# Reading a minibinder interface on a very-long-chain 3-oxoacyl-CoA synthase, mutation by mutation

The surface this binder covers is mixed. One side is an exposed strand edge with arginines close by. The other is a greasy patch made by a helix and the proline- and leucine-rich loop beside it. The target is a very-long-chain 3-oxoacyl-CoA synthase from Mesangiospermae, an enzyme family that catalyses the condensation step in lengthening very long fatty acids, and the chain shown may be one domain of it. The binder is a 69-residue minibinder. All structures and outcomes here are computed; nothing was measured in a lab.

Target sequence: MLHLCHTTRGLRRKYRCFAVQGSSGSLRTNITTLGPLVLPMSEQLLFFATLMARKLLKMKLKPYIPDFKLAFEHFCIHSGGRAVLDGLEKNLKLSDRHMEPSRMTLYRFGNTSNSSLWYELAYTEAVGRVKKGDRKWQIAFGSGFKCSSAVWKALRTINPAKEKNPWMNEIHQFPVEVPKVSTI

Starting binder sequence: DDSEEVRIKFKVNGRPATYAEDMEKEDAKKLKKKLKSMSDKERAKFVKKLLRDDFGVVNPNADVEVEVD

Here is the predicted structure of the unmutated complex.
């Protein structure tokens, strides 16, 4: 519930955070809760218009998946494996750069449960990509069917040279190439 | 050291959510007192404004209910 926003006090001094607890079983429930809070109204209207066309006019349209890249500059996905990362990359149409913190954390540290959040957030800082006002979407898959989201907003531009960061001794070696499941 | 984590629990369209912010203890005390004095409608408007200002556009039709305590 608050555990995503409560990982460390140091994170909360650099970021403002809110968390949404998903109901059992789906990223979809997290998306439908987050969408009204973070997406531009144009995306919300397009989603609604497509939904109405499908339901009321019975048109054979693909469901519209909102472009969450309009709401977030950084994506931090911590899960137990590469297949989840590949699925989210495909479904949310994320770039290699968006996926980099999650993939590099999985490559370097594996599935580290509660530590994955800290390593992924630290990666975005260590590569020097966090600017004041940047929004991060952290997506956590827990035991059972629970999916939780946290939204982090940077209160300042992060200077990696001035912060304690587990990546700094080795960040120069990253990113490394990691095989993808998807593709051809 | 003089900071305190303020948490605001609320629901968005019936689903639980929590906002968290560190602030100075005196500001936290003032905010908690202010929230307790508000009506349910005022609290919902306050939280919607917080989320809009910090995180982007909030759908004005989103059903927000704020918990006190």
């Amino acid at each position: 519930m608050l555990h995503l926003c409560h990982t460390t006090r140091g994170l909360r001094r650099k970021y403002r955070c809110f968390a949404v607890q998903g109901s059992s079983g789906s990223l979809r429930t997290n998306i439908t809760t987050l969408g009204p809070l973070v997406l531009p109204m144009s995306e919300q209207l397009l989603f609604f218009a497509t939904l109405m066309a499908r339901k009321l006019l019975k048109m054979k349209l693909k469901p519209y998946i909102p472009d969450f890249k309009l709401a977030f500059e950084h994506f931090c996905i911590h899960s137990g494996g590469r297949a989840v990362l590949d699925g989210l990359e495909k479904n949310l149409k994320l770039s290699d750069r968006h996926m980099e913190p999650s993939r590099m954390t999985l490559y370097r540290f594996g599935n580290t449960s509660n530590s994955s959040l800290w390593y992924e957030l630290a990666y975005t800082e260590a590569v020097g990509r966090v600017k004041k006002g940047d929004r991060k979407w952290q997506i956590a898959f827990g035991s059972g069917f629970k999916c939780s989201s946290a939204v982090w907003k940077a209160l300042r531009t992060i200077n990696p040279a001035k912060e304690k960061n587990p990546w700094m001794n080795e960040i120069h070696q990253f990113p490394v190439e990691v095989p993808k499941v998807s593709t051809i | 050291d003089d900071s305190e984590e303020v948490r605001i629990k609320f629901k968005v369209n019936g689903r639980p959510a929590t906002y968290a912010e560190d602030m100075e203890k005196e500001d936290a005390k003032k905010l908690k007192k202010k929230l307790k004095s508000m009506s349910d409608k005022e609290r919902a408007k306050f939280v919607k404004k917080l989320l809009r200002d910090d995180f982007g556009v909030v759908n004005p039709n989103a059903d927000v209910e704020v918990e006190v305590d």

In the starting model, the binder's second strand runs along the target's strand. Pro16, Thr18 and Ala20 of the binder share backbone hydrogen bonds with target Gln21, Ala19 and Cys17. Binder acids Glu5, Glu21, Asp22 and Asp54 form salt bridges with target Arg12 and Arg16. Binder Phe55, on the second helix, lies across target Arg16, Cys17, Phe18, Val151 and Lys153. Binder Val12, Leu51 and Val58 reach target Leu37, and binder Asn59 holds target Pro36 and Gln44.

Each candidate below changes the template, meaning the best design so far. To test yourself, guess from the heading before reading on.

## 1. P16F

Put simply, P16F is predicted to make this binder stick to the target just as before. The template stays as it is.

Position 16 is on the binder's second strand, where Pro16 shares a backbone hydrogen bond with target Gln21. Phe16 keeps that bond, and its ring adds no listed contact of its own. Elsewhere, binder Asp1 gains a salt bridge with target Arg9 while binder Glu5 loses one with target Arg12. One charge pair replaces another, which may be why the prediction hardly moves.

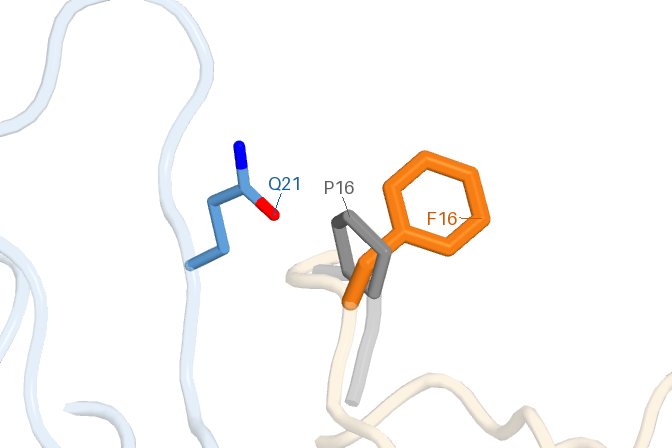
Close-up of P16F, with the old side chain in gray, the new one in orange and target residue Gln21 in blue. Each close-up shows one of several predicted models, with close polar atoms joined by dashes; the text goes by what most predictions agree on, which may be fewer bonds.

## 2. R15V and A17L

Computationally, the binder carrying R15V and A17L is predicted to bind favorably compared with the template. Both mutations are carried forward.

These positions are on the same binder strand, facing the target's strand and neighboring helix. Arg15 lies against target Thr29 and Thr33; Val15 keeps only Thr33. Ala17 reaches target Val20 alone, whereas Leu17 touches Phe18, Ala19, Val20 and Thr33. A larger nonpolar side chain among mostly nonpolar neighbors is a likely source of the gain, but the two changes come together, so neither can be credited alone.

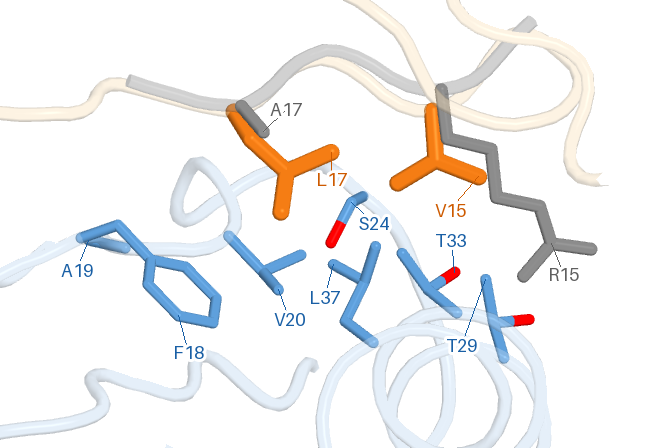
Close-up of A17L and R15V, with target residues Phe18, Ala19, Val20, Ser24, Thr29, Thr33 and Leu37.

## 3. D1F

Variant D1F, scored against the target: a predicted loss in affinity. The template is kept.

Asp1 is at the binder's loose N-terminus and makes no lasting contact with the target in the template. The model does not place Phe1 with confidence either, so the contacts cannot explain the drop. One possibility is charge: this end of the binder lies near target arginines, and the mutation swaps a negative side chain for a neutral, greasy one.

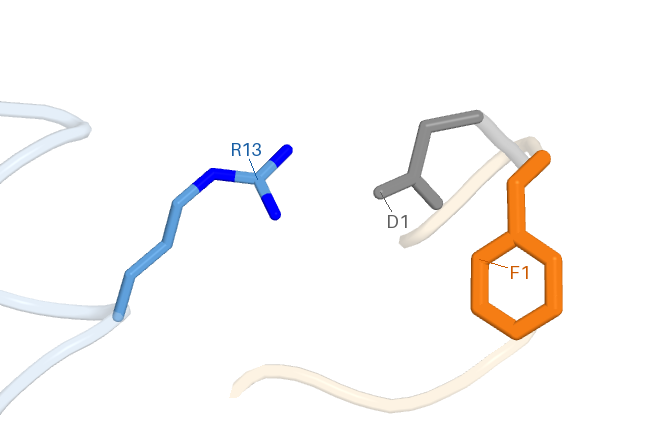
Close-up of D1F, laid onto the earlier design's pose, with target residue Arg13.

## 4. A20K

Annotation for the binder: A20K is predicted to make it bind the target worse. It is not carried forward.

Ala20 is on the second strand, sharing a backbone hydrogen bond with target Cys17. Lys20 keeps that bond, and its side chain adds a hydrogen bond to the backbone of target Leu4 and a contact with target Cys5. Yet other contacts disappear: binder Glu5 with target Arg12, Val12 with Thr33, and Leu51 with Leu37. The likely lesson is that the long, charged side chain's new contacts do not repay what is lost around it.

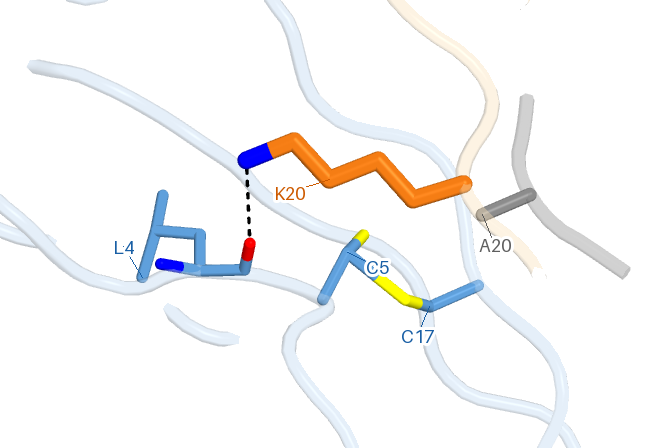
Close-up of A20K, with target residues Leu4, Cys5 and Cys17.

## 5. P16E and L51R

The predicted grip of the P16E and L51R variant on the target loosens. The template remains in place.

Pro16 both shares its backbone bond with target Gln21 and lies against that residue. Leu51, on the binder's second helix, rests on target Phe18 and Leu37. Neither Glu16 nor Arg51 is placed confidently, so their new contacts are unknown. Arginine's charge probably suits the nonpolar Phe18 and Leu37 poorly, but the paired changes leave open how much each one costs.

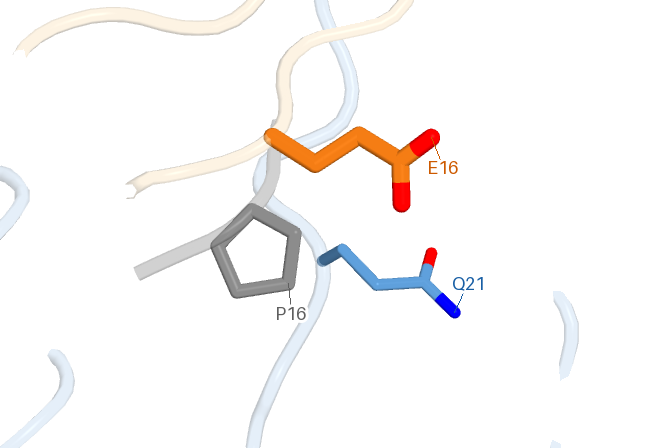
Close-up of P16E, with target residue Gln21.

## 6. L17V and V58F

Put simply, L17V and V58F together are predicted to make this binder stick to the target less tightly. Neither is adopted.

Leu17 touches target Phe18, Ala19, Val20 and Thr33; the shorter Val17 keeps only Phe18. In the loop after the second helix, Val58 sits firmly against target Leu37, while the bulkier Phe58 only grazes Pro36 and Leu37. Binder Leu51 also loses Leu37, and binder Val57 loses Met41. Reduced nonpolar contact fits the result, though the share belonging to each mutation is unresolved.

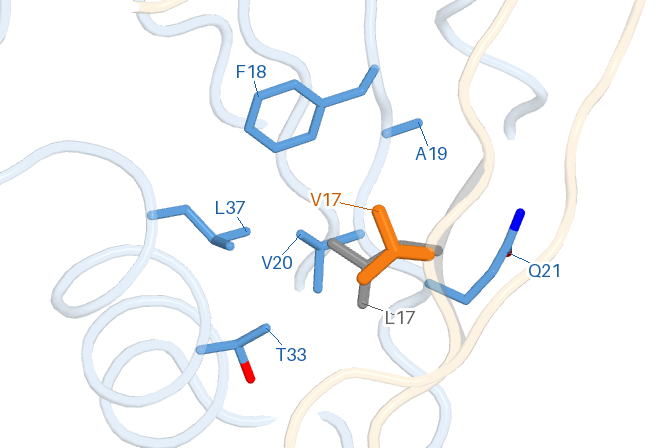
Close-up of L17V, with target residues Phe18, Ala19, Val20, Gln21, Thr33 and Leu37.

## 7. Y19F

Computationally, the binder carrying Y19F is predicted to bind very unfavorably compared with the template. This is a large drop, and the template is unchanged.

Tyr19, on the second strand, lies against target Phe18. Phe19 keeps the aromatic ring and loses only the hydroxyl, but the model no longer places the side chain with confidence. The hydroxyl may matter here. Still, the template shows no hydrogen bond from it to the target, so the contacts do not account for so large an effect.

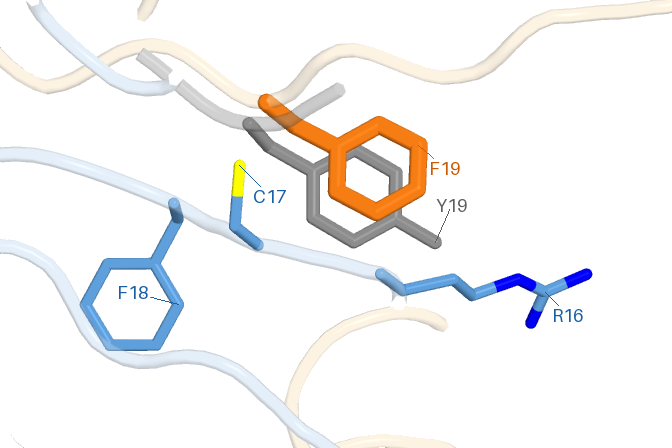
Close-up of Y19F, with target residues Arg16, Cys17 and Phe18.

## 8. P16D and F55M

Variant P16D with F55M, scored against the target: a predicted loss in affinity. Both mutations are dropped.

Pro16 is again the residue paired with target Gln21. Phe55, on the second helix, covers target Arg16, Cys17, Phe18, Val151, Trp152 and Lys153, and its backbone hydrogen-bonds to Arg135. Neither Asp16 nor Met55 gets a trustworthy position. Methionine is nonpolar but lacks the flat aromatic ring, which may suit this broad site less well. The test cannot separate that from the effect of Asp16.

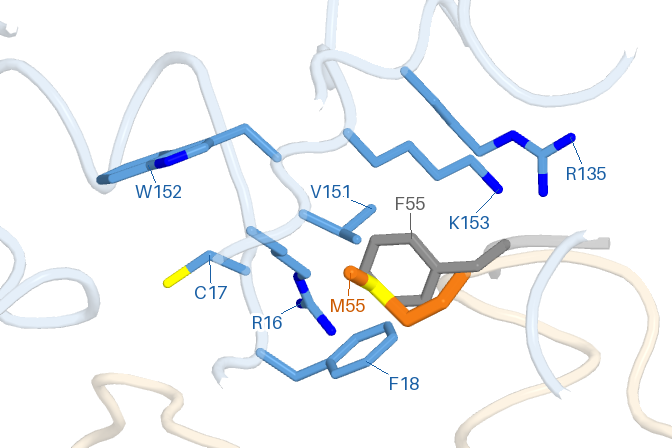
Close-up of F55M, with target residues Arg16, Cys17, Phe18, Arg135, Val151, Trp152 and Lys153.

## 9. A20V

Annotation for the binder: A20V is predicted to make it bind the target better. The mutation joins the template.

Val20 keeps the backbone hydrogen bond that Ala20 shares with target Cys17, and its side chain now also rests against Cys17. A modest nonpolar side chain probably suits this spot because it adds contact without bringing in a charge. Unlike A20K, this candidate shows no contacts lost elsewhere.

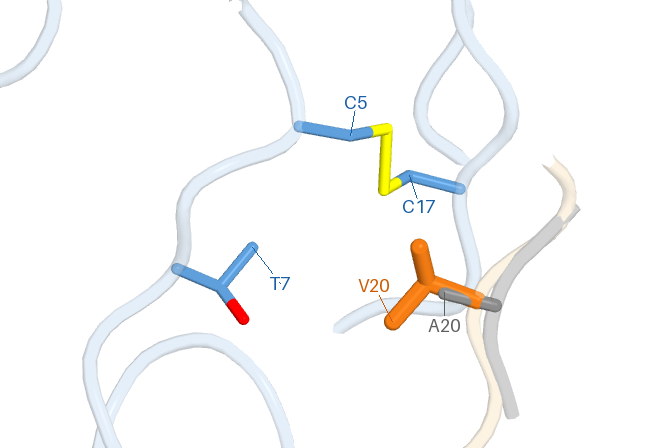
Close-up of A20V, with target residues Cys5, Thr7 and Cys17.

## 10. R7M and F55Y

The predicted grip of the R7M and F55Y variant on the target loosens greatly. The template is retained.

Arg7, on the binder's first strand, hydrogen-bonds through its side chain to the backbone of target Cys5. Methionine cannot replace that bond. At position 55, tyrosine keeps the ring but adds a hydroxyl where Phe55 meets a largely nonpolar surface. Neither new side chain is placed with confidence. Losing the arginine's bond is a plausible cost, but the drop cannot be divided between the two positions.

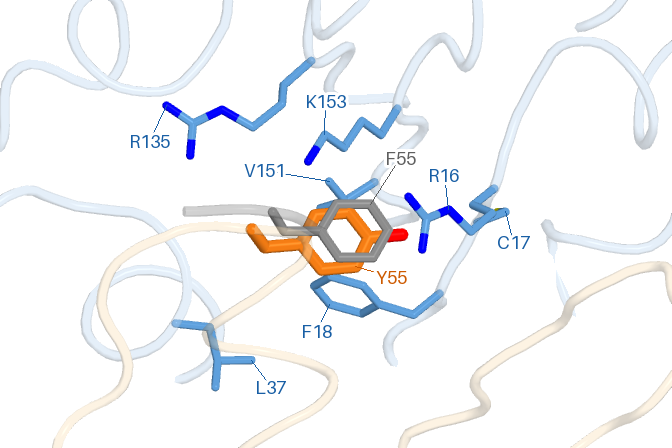
Close-up of F55Y, with target residues Arg16, Cys17, Phe18, Leu37, Arg135, Val151 and Lys153.

## 11. E5Q and N59D

Put simply, E5Q and N59D together are predicted to make this binder stick to the target far less tightly. The template does not change.

Glu5, on the first strand, forms a salt bridge with target Arg12 and a hydrogen bond to target Thr7. Asn59, in the loop after the second helix, shares a backbone hydrogen bond with target Pro36, touches Pro36 and Met41, and hydrogen-bonds to Gln44. Gln5 and Asp59 both lack a confident position. Glutamine has no charge to offer Arg12, a likely part of the loss, but Asp59 may contribute as much or more.

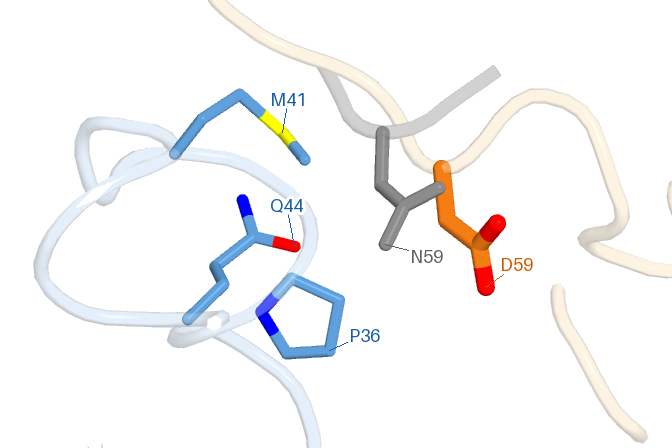
Close-up of N59D, with target residues Pro36, Met41 and Gln44.

## 12. S3Y and D54N

Computationally, the binder carrying S3Y and D54N is predicted to bind favorably compared with the template. Both mutations are carried forward.

Ser3, at the start of the first strand, has no lasting contact with the target; Tyr3 just brushes target Arg9 and Arg13. On the second helix, Asp54 forms a salt bridge with target Arg16, and Asn54 replaces it with a hydrogen bond. The backbone hydrogen bond from position 54 to target Lys153 survives. An uncharged polar side chain seems tolerable here, perhaps because binder Glu21 still pairs with Arg16. Which mutation brings the gain is unclear.

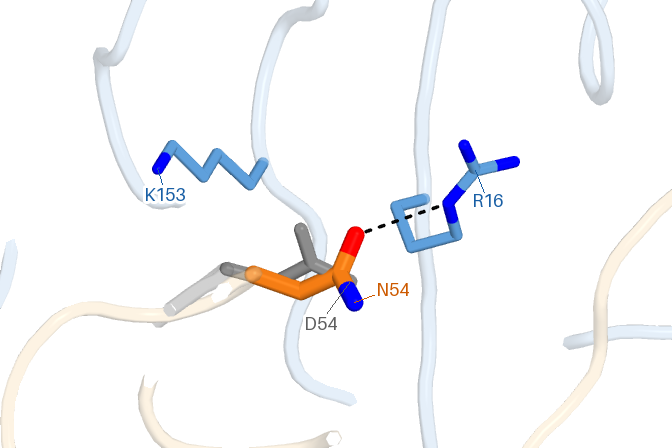
Close-up of D54N, with target residues Arg16 and Lys153.

## 13. D22Y

Variant D22Y, scored against the target: a predicted loss in affinity. It is set aside.

Asp22, at the end of the second strand, forms a salt bridge with target Arg12. Tyr22 still touches Arg12 but cannot form that charge pair, and binder Glu5 loses its own contact and salt bridge with the same arginine. Small gains elsewhere, including a backbone hydrogen bond from binder Asp53 to target Lys153, do not make up for this. Losing negative charge opposite an arginine is the likeliest reason.

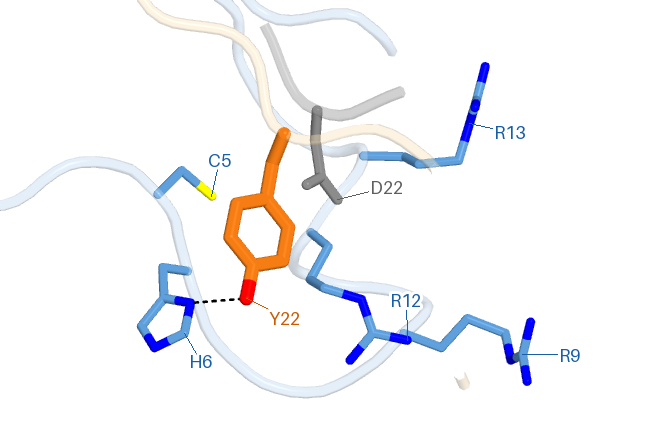
Close-up of D22Y, with target residues Cys5, His6, Arg9, Arg12 and Arg13.

## 14. F55E

Annotation for the binder: F55E is predicted to make it bind the target far worse. The template stands.

This mutation acts alone, so the large drop belongs to it. Phe55 covers target Arg16, Cys17, Phe18, Val151 and Lys153. Glu55 could in principle attract the two basic residues, but the model gives it no confident position. Glutamate has no ring and brings a charge to Cys17, Phe18 and Val151, which probably outweighs any such attraction.

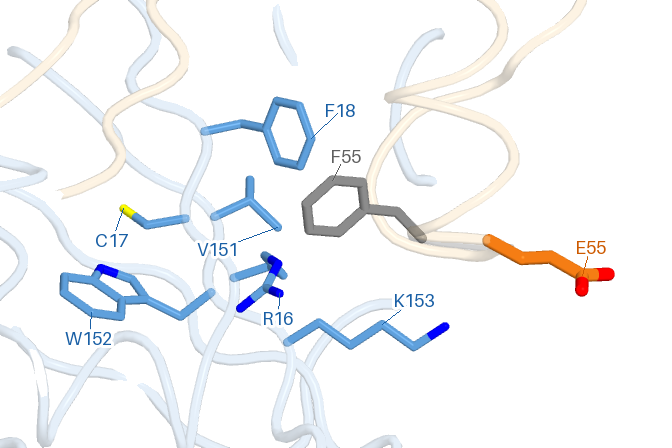
Close-up of F55E, with target residues Arg16, Cys17, Phe18, Val151, Trp152 and Lys153.

## 15. E21D and V57P

The predicted grip of the E21D and V57P variant on the target tightens. Both mutations enter the template.

On the second strand, Asp21 keeps the contact and salt bridge that Glu21 makes with target Arg16. In the loop, Val57 lightly touches target Pro36, Leu37, Val38 and Leu39; Pro57 touches these just as lightly and also reaches Pro40 and Gln44. Binder Asn54 loses its hydrogen bond to Arg16. The wider nonpolar contact at position 57 may help, but the pair is not separated.

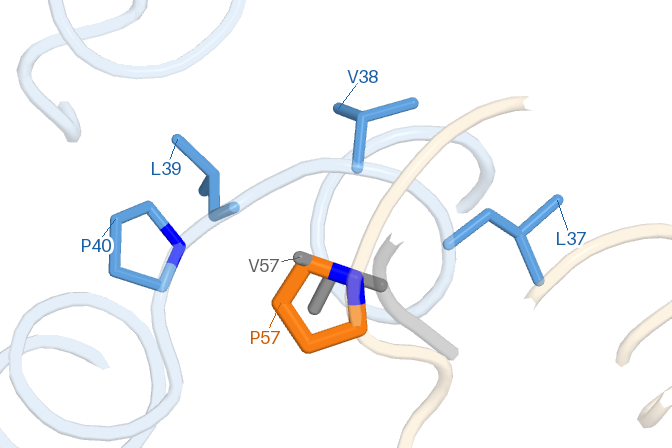
Close-up of V57P, with target residues Leu37, Val38, Leu39 and Pro40.

## 16. D2P and A62V

Put simply, D2P and A62V together are predicted to make this binder stick to the target more tightly. Both are kept.

Position 2, near the N-terminus, has no lasting contact with the target before or after the change. Position 62 is in the C-terminal loop, where Ala62 only skims target Pro36 and the larger Val62 settles against it. Binder Leu51 loses its contact with target Leu37. Added nonpolar contact at Pro36 is a reasonable explanation, though D2P may also contribute in a way the contacts do not show.

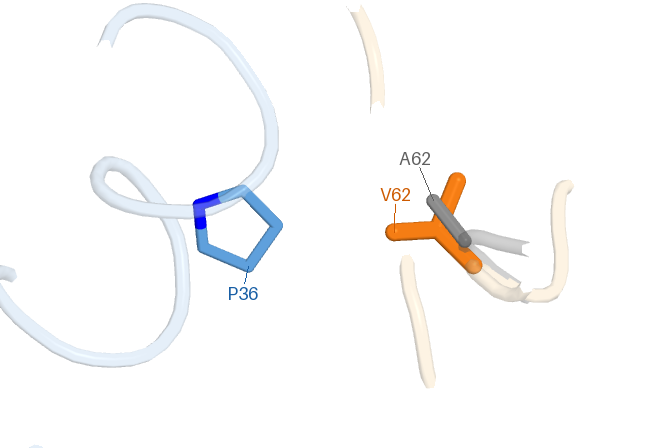
Close-up of A62V, with target residue Pro36.

## 17. F55W and N59Q

Computationally, the binder carrying F55W and N59Q is predicted to bind unfavorably compared with the template. Neither mutation is adopted.

Trp55 keeps all of Phe55's contacts and adds one with target Arg135. Gln59 still hydrogen-bonds to target Gln44, but the backbone bond and contact that Asn59 makes with target Pro36 are gone. Binder Val62 also loses Pro36, while binder Tyr19 gains a hydrogen bond to target Arg16. The losses around Pro36 may outweigh the gains, although a cost from the larger tryptophan cannot be excluded.

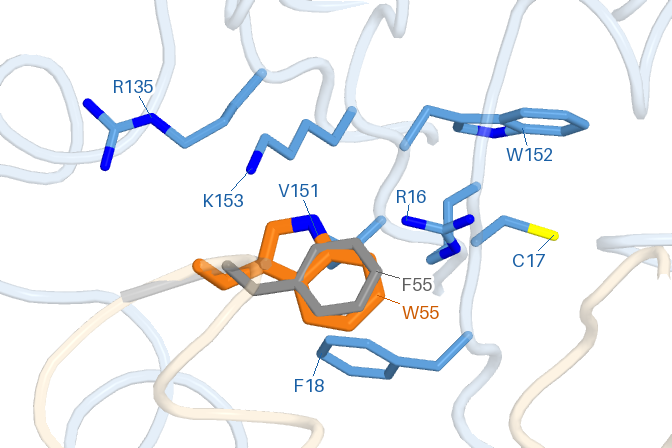
Close-up of F55W, with target residues Arg16, Cys17, Phe18, Arg135, Val151, Trp152 and Lys153.

## The best design

The best design is the template left after candidate 16. It carries D2P, S3Y, R15V, A17L, A20V, E21D, D54N, V57P and A62V, and is predicted to bind far better than the starting binder. The model is confident in its interface.

Final binder sequence: DPYEEVRIKFKVNGVPLTYVDDMEKEDAKKLKKKLKSMSDKERAKFVKKLLRDNFGPVNPNVDVEVEVD

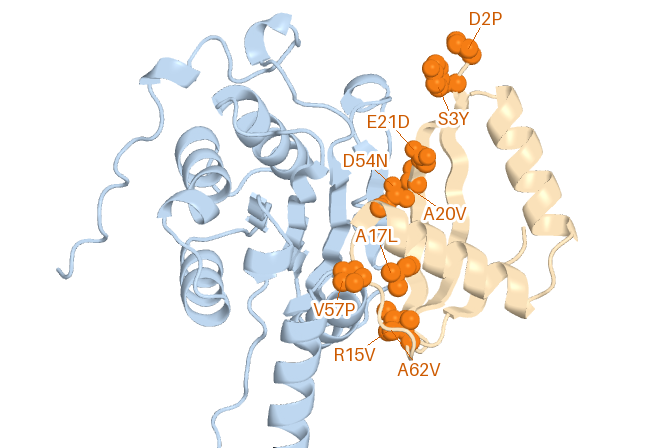
The whole final complex, with the target in pale blue, the binder in pale orange and the side chains that differ from the start as orange spheres.

## What this target wants from a binder

The predictions favor a strand that pairs with the target's own strand and carries nonpolar side chains at positions 17 and 20. Leucine at 17 reaches Phe18, Ala19, Val20 and Thr33 of the target. Valine at 20 is the better-supported choice, since it helps when tested alone and lysine hurts when tested alone. Position 16 tolerates phenylalanine; the acids tried there appear only in losing pairs, so their own cost is unknown.

Near the target's arginines, the predictions favor acids on the binder. Asp22 is the clearest case, because replacing it alone weakens the predicted binding. Glu5 and an acid at 21 fit the same pattern with less certainty. Not every acid is needed, since asparagine at 54 is part of a gain.

Phenylalanine at 55 is the aromatic anchor. Glutamate there is sharply unfavorable by itself, while methionine, tyrosine and tryptophan all appear in weaker pairs whose effects are not separated. Tyr19 should also stay, even though its contacts do not fully say why.

Around target Pro36 and the loop after it, the predictions favor compact nonpolar side chains at 57, 58 and 62, with asparagine at 59. What to avoid most clearly is a charge in the Phe55 site, a lysine at 20 and the loss of the acid facing Arg12.